An arginine projected from a helix of the UPF0102 protein HMPREF9625_00433, from Lachnospiraceae, with a glutamate one turn away and hydrophobic side chains nearby. This surface was the target site for a nanobody whose sequence was varied round by round. Every structure and every effect on binding described here was computed, not measured.

Target sequence: MQSNKAKNTHLLGEKYENMAVEYLEAMGYSILERNARFHHLETDIIARDGEYLCFIEVKGRKSGSLSSPYEAVSPKKIRFLRTMAEGYLVKQHLSLYDTLCRFDVLCILGEEIELIKNAF

Starting nanobody: QWQLVESGGGLVQAGGSLRLSCTASGFTFEDYTMGWYRQTAGNEREWVAWISVDDYPFYADSVKGRFTISRDNAKNTVYLQMNSLKPEDTAVYYCAAWNIFQTARGKEVYWGQGTPVTVSS

Backbone model:
């Protein structure tokens, strides 16, 4: 049975997302969506930072984890995020020319948070 | 310097079809979303369709089911297949290229010169 492992993974991911939202709001972001989906593509948070519409990936790890939250976003993921942003503009009836889009990454290692604006 | 060159426009009867082509040079084509816009006299350019770097197409409601956008990265070319044409589709059609995450203030949108399409009743 793997239900406890799946439950713990869900709770841990929800913890990091909640930390990210609180941090982003403290930094002046306005949260628009969490766990946004377009077909099989997903972005963790969509938010406004001033005039920018931001697509934000949250990368979180516990202190002492074997993996780093700072690893690079793959070229394939970047391409999917571009498609996601375009789909969001269509869905929201937003103008391509009047909408400034940005990709941000929020890295969480234990309790330390680093926001990387315009990550690519 | 970059260049976008449209072709395939012309005069066609209502109900007919046209295929527009736009060939790009001077930038890394596969990194750009490609699209088509159209414009009638005295009006702003109207979005028609665009196709993402992953070949995912998006269409304005007015052309869904009639127009098909596609791209061929090996030929640096985007196509617009226009079927079941109506007089309301009469416009100058412009090819555009952009990268949605690099467009601070929209200044990296590349435009073609336009190709006129006339659909007679």
């Amino acid at each position: 049975m793997q239900s406890n492992k799946a439950k713990n993974t869900h709770l841990l991911g929800e913890k990091y997302e909640n930390m990210a939202v609180e941090y982003l709001e403290a930094m002046g972001y306005s949260i628009l969506e969490r766990n946004a989906r377009f077909h099989h593509l997903e972005t963790d948070i969509i938010a406004r930072d001033g005039e920018y519409l931001c697509f934000i990936e949250v990368k979180g790890r516990k202190s002492g984890s074997l993996s780093s939250p700072y690893e690079a976003v793959s070229p394939k993921k970047i391409r999917f995020l571009r498609t996601m942003a375009e789909g969001y503009l269509v869905k929201q009836h937003l103008s391509l020319y009047d909408t400034l889009c940005r990709f941000d990454v929020l890295c969480i290692l234990g309790e330390e948070i680093e926001l990387i604006k315009n990550a690519f | 310097q970059w260049q976008l060159v449209e072709s395939g426009g012309g005069l066609v009867q209502a109900g007919g079809s046209l295929r527009l082509s736009c060939t790009a040079s001077g930038f890394t084509f596969e990194d750009y979303t490609m699209g088509w816009y159209r414009q009638t006299a005295g009006n702003e350019r109207e979005w028609v369709a665009w196709i993402s770097v992953d070949d995912y197409p998006f269409y304005a409601d007015s052309v869904k089911g009639r127009f098909t956008i596609s791209r061929d990265n090996a030929k640096n070319t985007v196509y617009l297949q226009m079927n079941s044409l109506k007089p309301e589709d009469t416009a100058v059609y412009y090819c555009a290229a952009w990268n949605i995450f690099q467009t601070a203030r929209g200044k990296e949108v590349y435009w073609g010169q336009g190709t006129p399409v006339t659909v007679s009743s």

Residues are numbered sequentially along each chain, not by an antibody scheme, and all substitutions were in the binder. In the starting model, the binder's CDR1 touched that arginine and glutamate, target Arg82 and Glu86. CDR2 lay along their helix, CDR3 reached between the helix and a neighbouring strand, and framework aromatics met target Val90 and Tyr97.

## Round 1: Glu108Lys

Glu108Lys left the prediction essentially unchanged and was not kept. Neither side chain at this CDR3 position made lasting contact with the target, which probably explains why reversing the charge mattered so little.

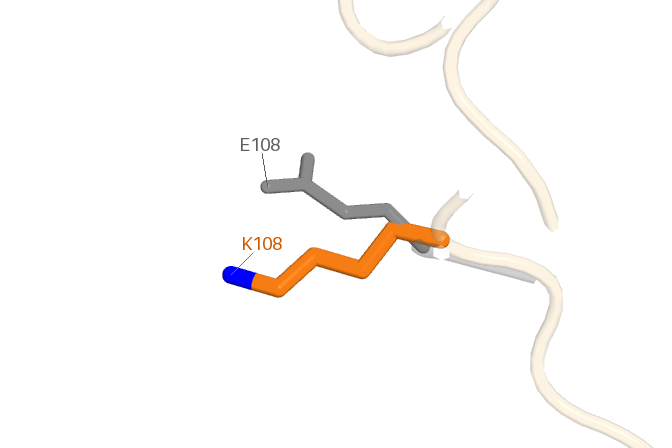
Glu108Lys, with no target residue near enough to draw; close-ups show the old side chain in gray, the new one in orange and target residues in blue. The close-ups each come from a single predicted structure, whose polar contacts are dashed; the text counts only contacts that most of the models share.

## Round 2: Asn99Ser

Asn99Ser came out behind in the prediction. The CDR3 asparagine had only grazed target Arg82, and the serine variant could not be placed reliably on the target. So faint a contact did not explain the loss.

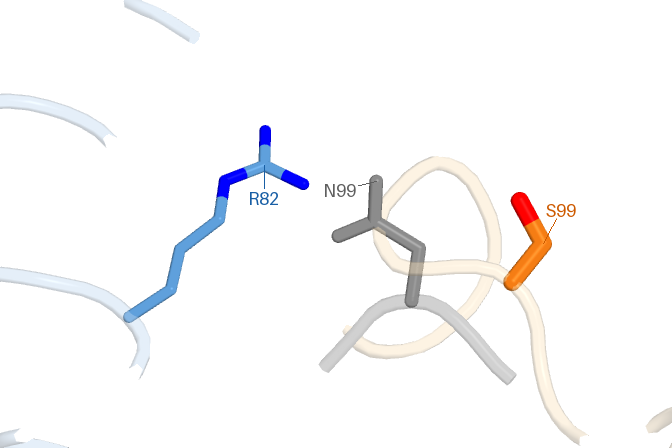
Asn99Ser beside target Arg82.

## Round 3: Ser52Thr, Asn99Gly and Arg105Gly

With Ser52Thr, Asn99Gly and Arg105Gly, the modelled interface deteriorated sharply. Binder Ser52 had hydrogen-bonded to target Thr83, whereas the other replaced residues had little or no contact. No dependable binding geometry emerged. An added methyl group may have crowded target Thr83, or the glycines may have loosened CDR3, but the effects could not be separated.

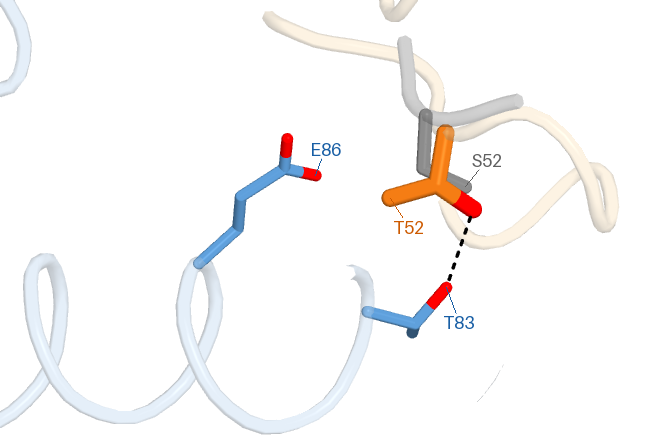
Ser52Thr with target Thr83 and Glu86.

## Round 4: Thr33Val, Ser52Arg and Asn99Tyr

Together, Thr33Val, Ser52Arg and Asn99Tyr were expected to reduce affinity greatly. Binder Thr33 and Ser52 had formed hydrogen bonds with target Glu86 and Thr83, respectively. Valine lacks threonine's hydroxyl, while arginine and tyrosine added bulk at positions facing the helix. Any of these might have contributed, and the variant's placement remained uncertain.

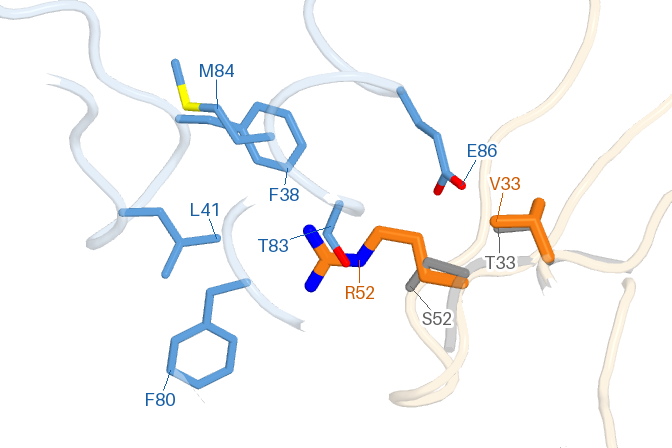
Ser52Arg and Thr33Val, laid onto the earlier design's pose, with target residues including Phe80, Thr83 and Glu86.

## Round 5: Val53Trp

The prediction put Val53Trp behind the current lead, still the starting design. The CDR2 valine had rested against target Arg79. A large indole may not have fitted there, although no trustworthy model of the complex was available to confirm this.

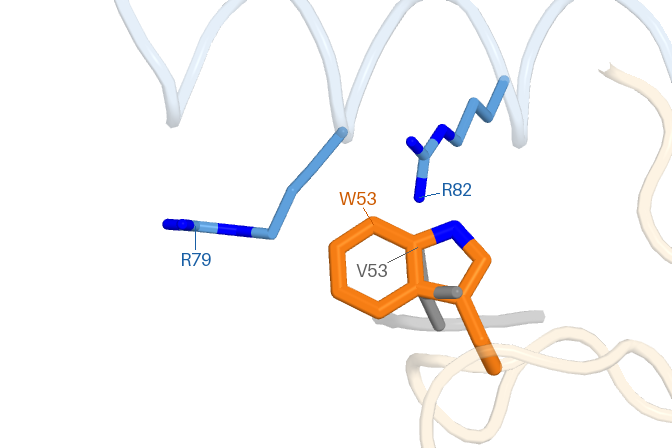
Val53Trp near target Arg79 and Arg82.

## Round 6: Thr33His

Thr33His caused a severe deterioration of the modelled interface. Threonine had both nestled against target Glu86 and hydrogen-bonded to it, while the histidine variant found no convincing orientation. Histidine can also donate a hydrogen bond, so the result suggested a need for a short hydroxyl-bearing side chain, consistent with round 4.

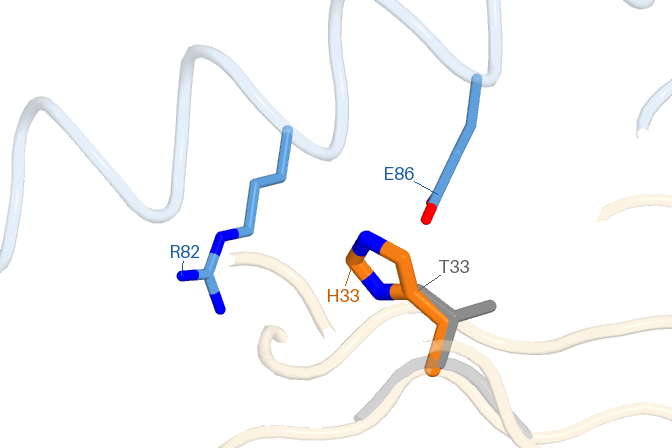
Thr33His, laid onto the earlier design's pose, with target Arg82 and Glu86.

## Round 7: Phe58Tyr

Phe58Tyr came out far behind in the prediction. The phenylalanine ring had lain against target Phe38, Glu86, Gly87 and Val90. A glycine lets a ring approach a helix closely, perhaps making an extra hydroxyl hard to accommodate, but the variant could not be positioned with confidence.

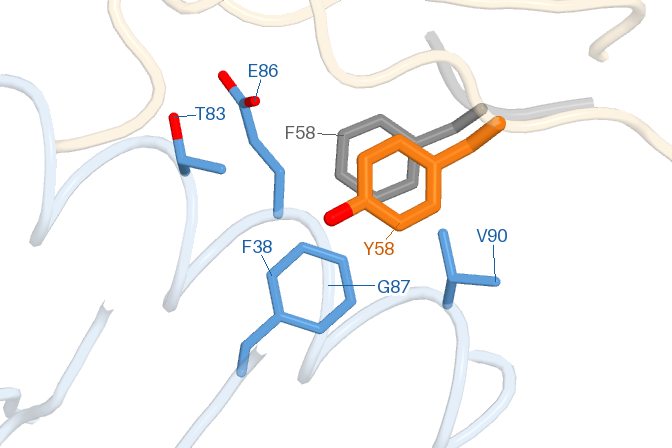
Phe58Tyr among target Phe38, Thr83, Glu86, Gly87 and Val90.

## Round 8: Trp98Gln, Asn99Asp and Glu108Lys

With Trp98Gln, Asn99Asp and Glu108Lys, the modelled interface improved, and this variant became the current lead. In CDR3, Gln98 retained tryptophan's contact with target Leu96, Asp99 turned a glancing touch into a salt bridge with target Arg82, and Lys108 made no steady contact. Binder Trp50 also gained packing against target Leu89. The new charge pair was a plausible cause, although no variant isolated it.

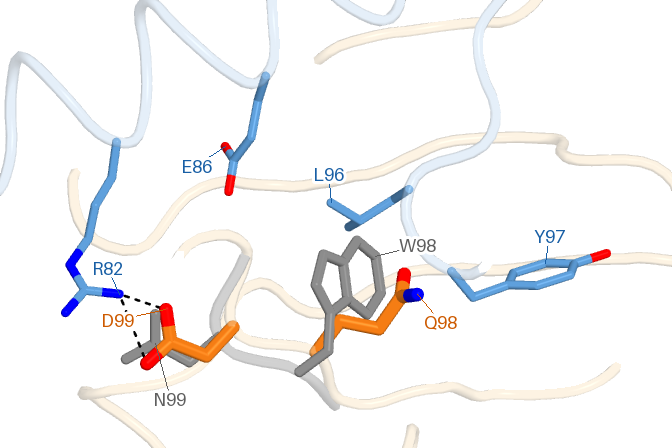
Trp98Gln and Asn99Asp with target Arg82, Glu86, Leu96 and Tyr97.

## Round 9: Asp54Ile

Asp54Ile was expected to enhance affinity and was carried forward. The CDR2 aspartate, paired with target Arg79 at the start, instead hydrogen-bonded to target Thr83 in the current lead. Isoleucine exchanged that bond for packing against target Arg79, Phe80 and Thr83. An arginine's aliphatic stem, a phenyl ring and a threonine methyl can form a nonpolar patch, which probably suited isoleucine better.

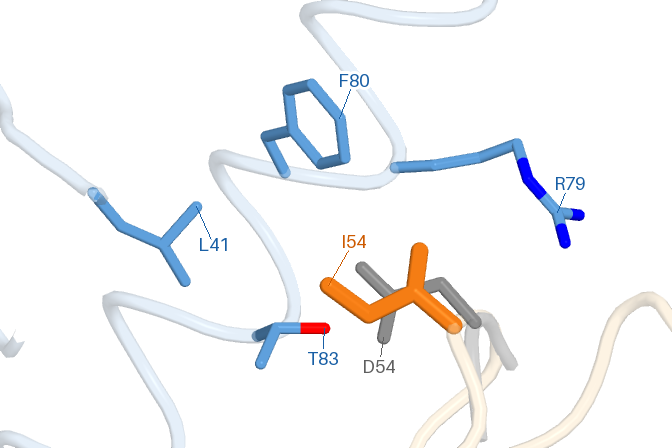
Asp54Ile with target Leu41, Arg79, Phe80 and Thr83.

## Round 10: Phe101Thr

Phe101Thr came out ahead in the prediction and joined the current lead. The CDR3 phenylalanine had reached between helix and strand, touching target Phe55, Leu81, Arg82, Ala85 and Cys101 through Phe103. Threonine covered less, meeting target Arg82, Phe103 and Phe120.

Other contacts appeared, however. Binder Ile100 reached target Phe103, binder Ala104 met target Tyr52, and binder Asp31 regained a backbone hydrogen bond to target Arg82. The smaller residue may have allowed the surrounding loops to settle more closely.

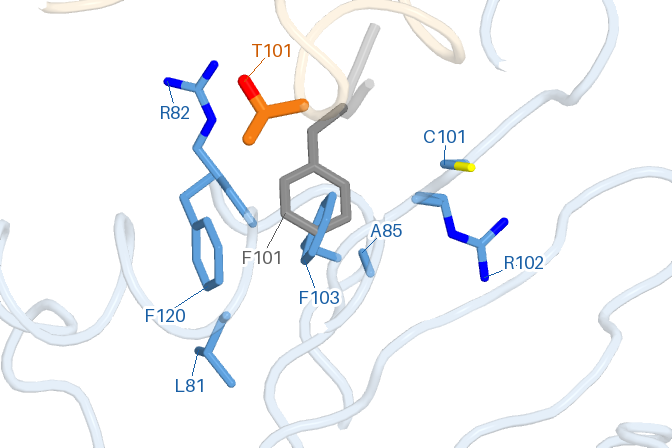
Phe101Thr with target residues including Arg82, Phe103 and Phe120.

## Round 11: Tyr32Gln

Tyr32Gln drew level with the current lead in the prediction and was not adopted. Both CDR1 side chains merely brushed target Arg82. Neighbouring binder Thr33 gained a hydrogen bond to that arginine without evident benefit.

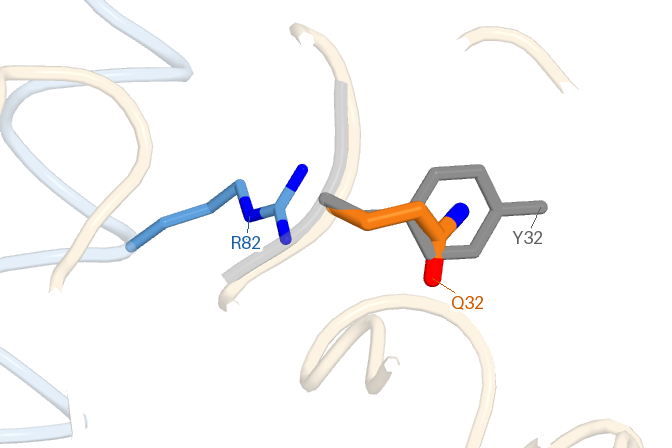
Tyr32Gln beside target Arg82.

## Round 12: Arg105Trp

Arg105Trp was expected to reduce affinity. The CDR3 arginine, initially without steady contact, by now hydrogen-bonded to the backbone of target Asn118 and Phe120; tryptophan only skimmed target Leu100. Binder Ala104 lost its backbone pairing with target Cys101, and binder Ile100 and Thr101 lost packing against target Glu86 and Phe120, respectively. Arginine's long reach and hydrogen-bond donors may thus have tethered the loop.

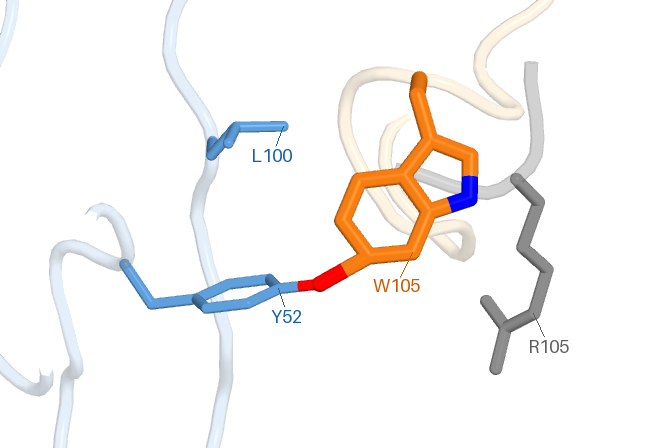
Arg105Trp, with the old binder laid onto the new pose, near target Tyr52 and Leu100.

## Round 13: Phe58Tyr, Ile100Met and Thr101Asp

The combination of Phe58Tyr, Ile100Met and Thr101Asp fell far behind in the prediction. Binder Tyr58 kept the ring's packing and added hydrogen bonds to the backbone of target Thr83 and Gly87. Methionine lacked isoleucine's contacts with target Ala85 and Leu89, and binder Trp50 also lost the latter. Binder Asp101 traded packing for a salt bridge with target Arg82, while binder Asp99 and Asp31 lost their bonds to that arginine.

The new polar contacts apparently did not repay the losses. Phe58Tyr had been harmful alone in an earlier background, but its share here was unknown.

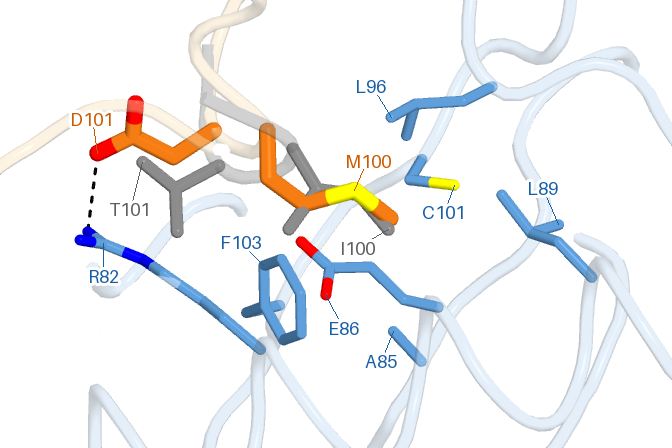
Ile100Met and Thr101Asp with target residues including Arg82, Ala85, Leu89 and Phe103.

## Round 14: Ile100Tyr

After Ile100Tyr, the modelled interface deteriorated. Isoleucine had occupied a largely hydrophobic hollow between helix and strand. Tyrosine hydrogen-bonded to target Glu86 and the backbone of target Arg82, but gave up packing against target Ala85, Leu89 and Cys101, among others. Further along, CDR3 lost contacts with target Tyr52, Cys101 and Phe120. Although binder Glu30 and Asp31 gained polar bonds to target Arg79, the compact nonpolar fit seemed to be worth more.

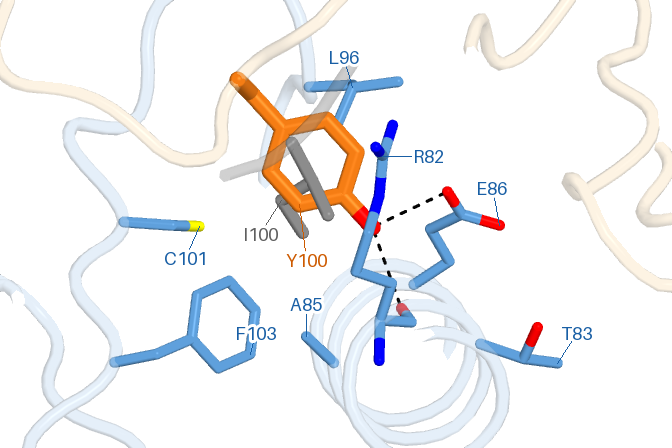
Ile100Tyr with target residues including Arg82, Glu86, Leu96 and Phe103.

## Round 15: Val53Gly, Ile54Val and Tyr56Asn

Val53Gly, Ile54Val and Tyr56Asn were jointly expected to reduce affinity by a wide margin. Glycine lost valine's packing against target Arg79 and Arg82, whereas binder Val54 kept isoleucine's partners. Asparagine still touched target Thr83, but lost tyrosine's packing with target Phe38 and His39 and its hydrogen bond to the histidine. Thinning CDR2 probably cost more than a new salt bridge between binder Asp31 and target Arg79 returned, though no single substitution could be blamed.

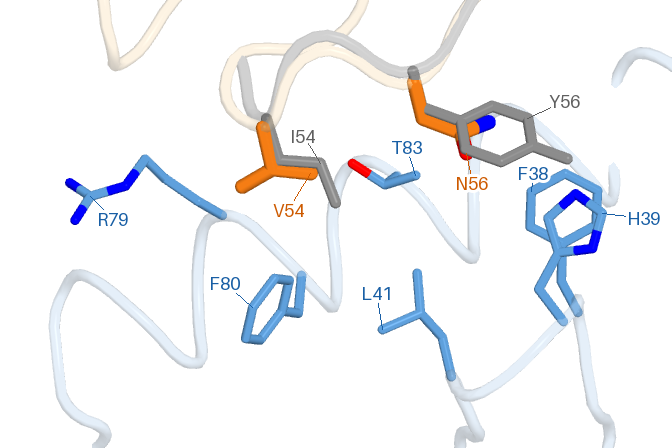
Ile54Val and Tyr56Asn with target residues including Phe38, His39, Phe80 and Thr83.

## The resulting design

The best design overall came from round 10 and carried Asp54Ile, Trp98Gln, Asn99Asp, Phe101Thr and Glu108Lys. It came out far ahead of the starting nanobody in the prediction, with a confidently modelled interface.

Final nanobody: QWQLVESGGGLVQAGGSLRLSCTASGFTFEDYTMGWYRQTAGNEREWVAWISVIDYPFYADSVKGRFTISRDNAKNTVYLQMNSLKPEDTAVYYCAAQDITQTARGKKVYWGQGTPVTVSS

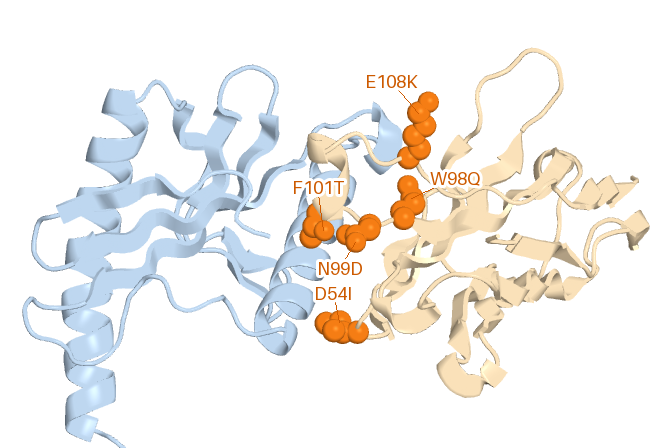
The whole final complex, with the target in pale blue, the binder in pale orange and side chains that differ from the start as orange spheres.

The predictions favored a binder that covered the target helix with well-fitted nonpolar side chains: Val53 and Ile54 near target Arg79, Phe58 over target Gly87, and Ile100 between helix and strand. Polar binder residues complemented this packing, with Asp99 opposite target Arg82, the small hydroxyl-bearing Thr33 and Ser52 at target Glu86 and Thr83, and Tyr56 at target His39. Support for binder Ser52, Tyr56 and Asp99 rested on contacts and combined substitutions. In CDR3, threonine was preferred to phenylalanine at position 101, and arginine to tryptophan at position 105, where it reached the target backbone.

The changes tried alone at binder positions 32 and 108 made little difference. The predictions argued against bulky rings at binder positions 33, 53 and 100, a hydroxyl on the ring at position 58, a pared-down CDR2, and new polar bonds bought at the cost of existing packing.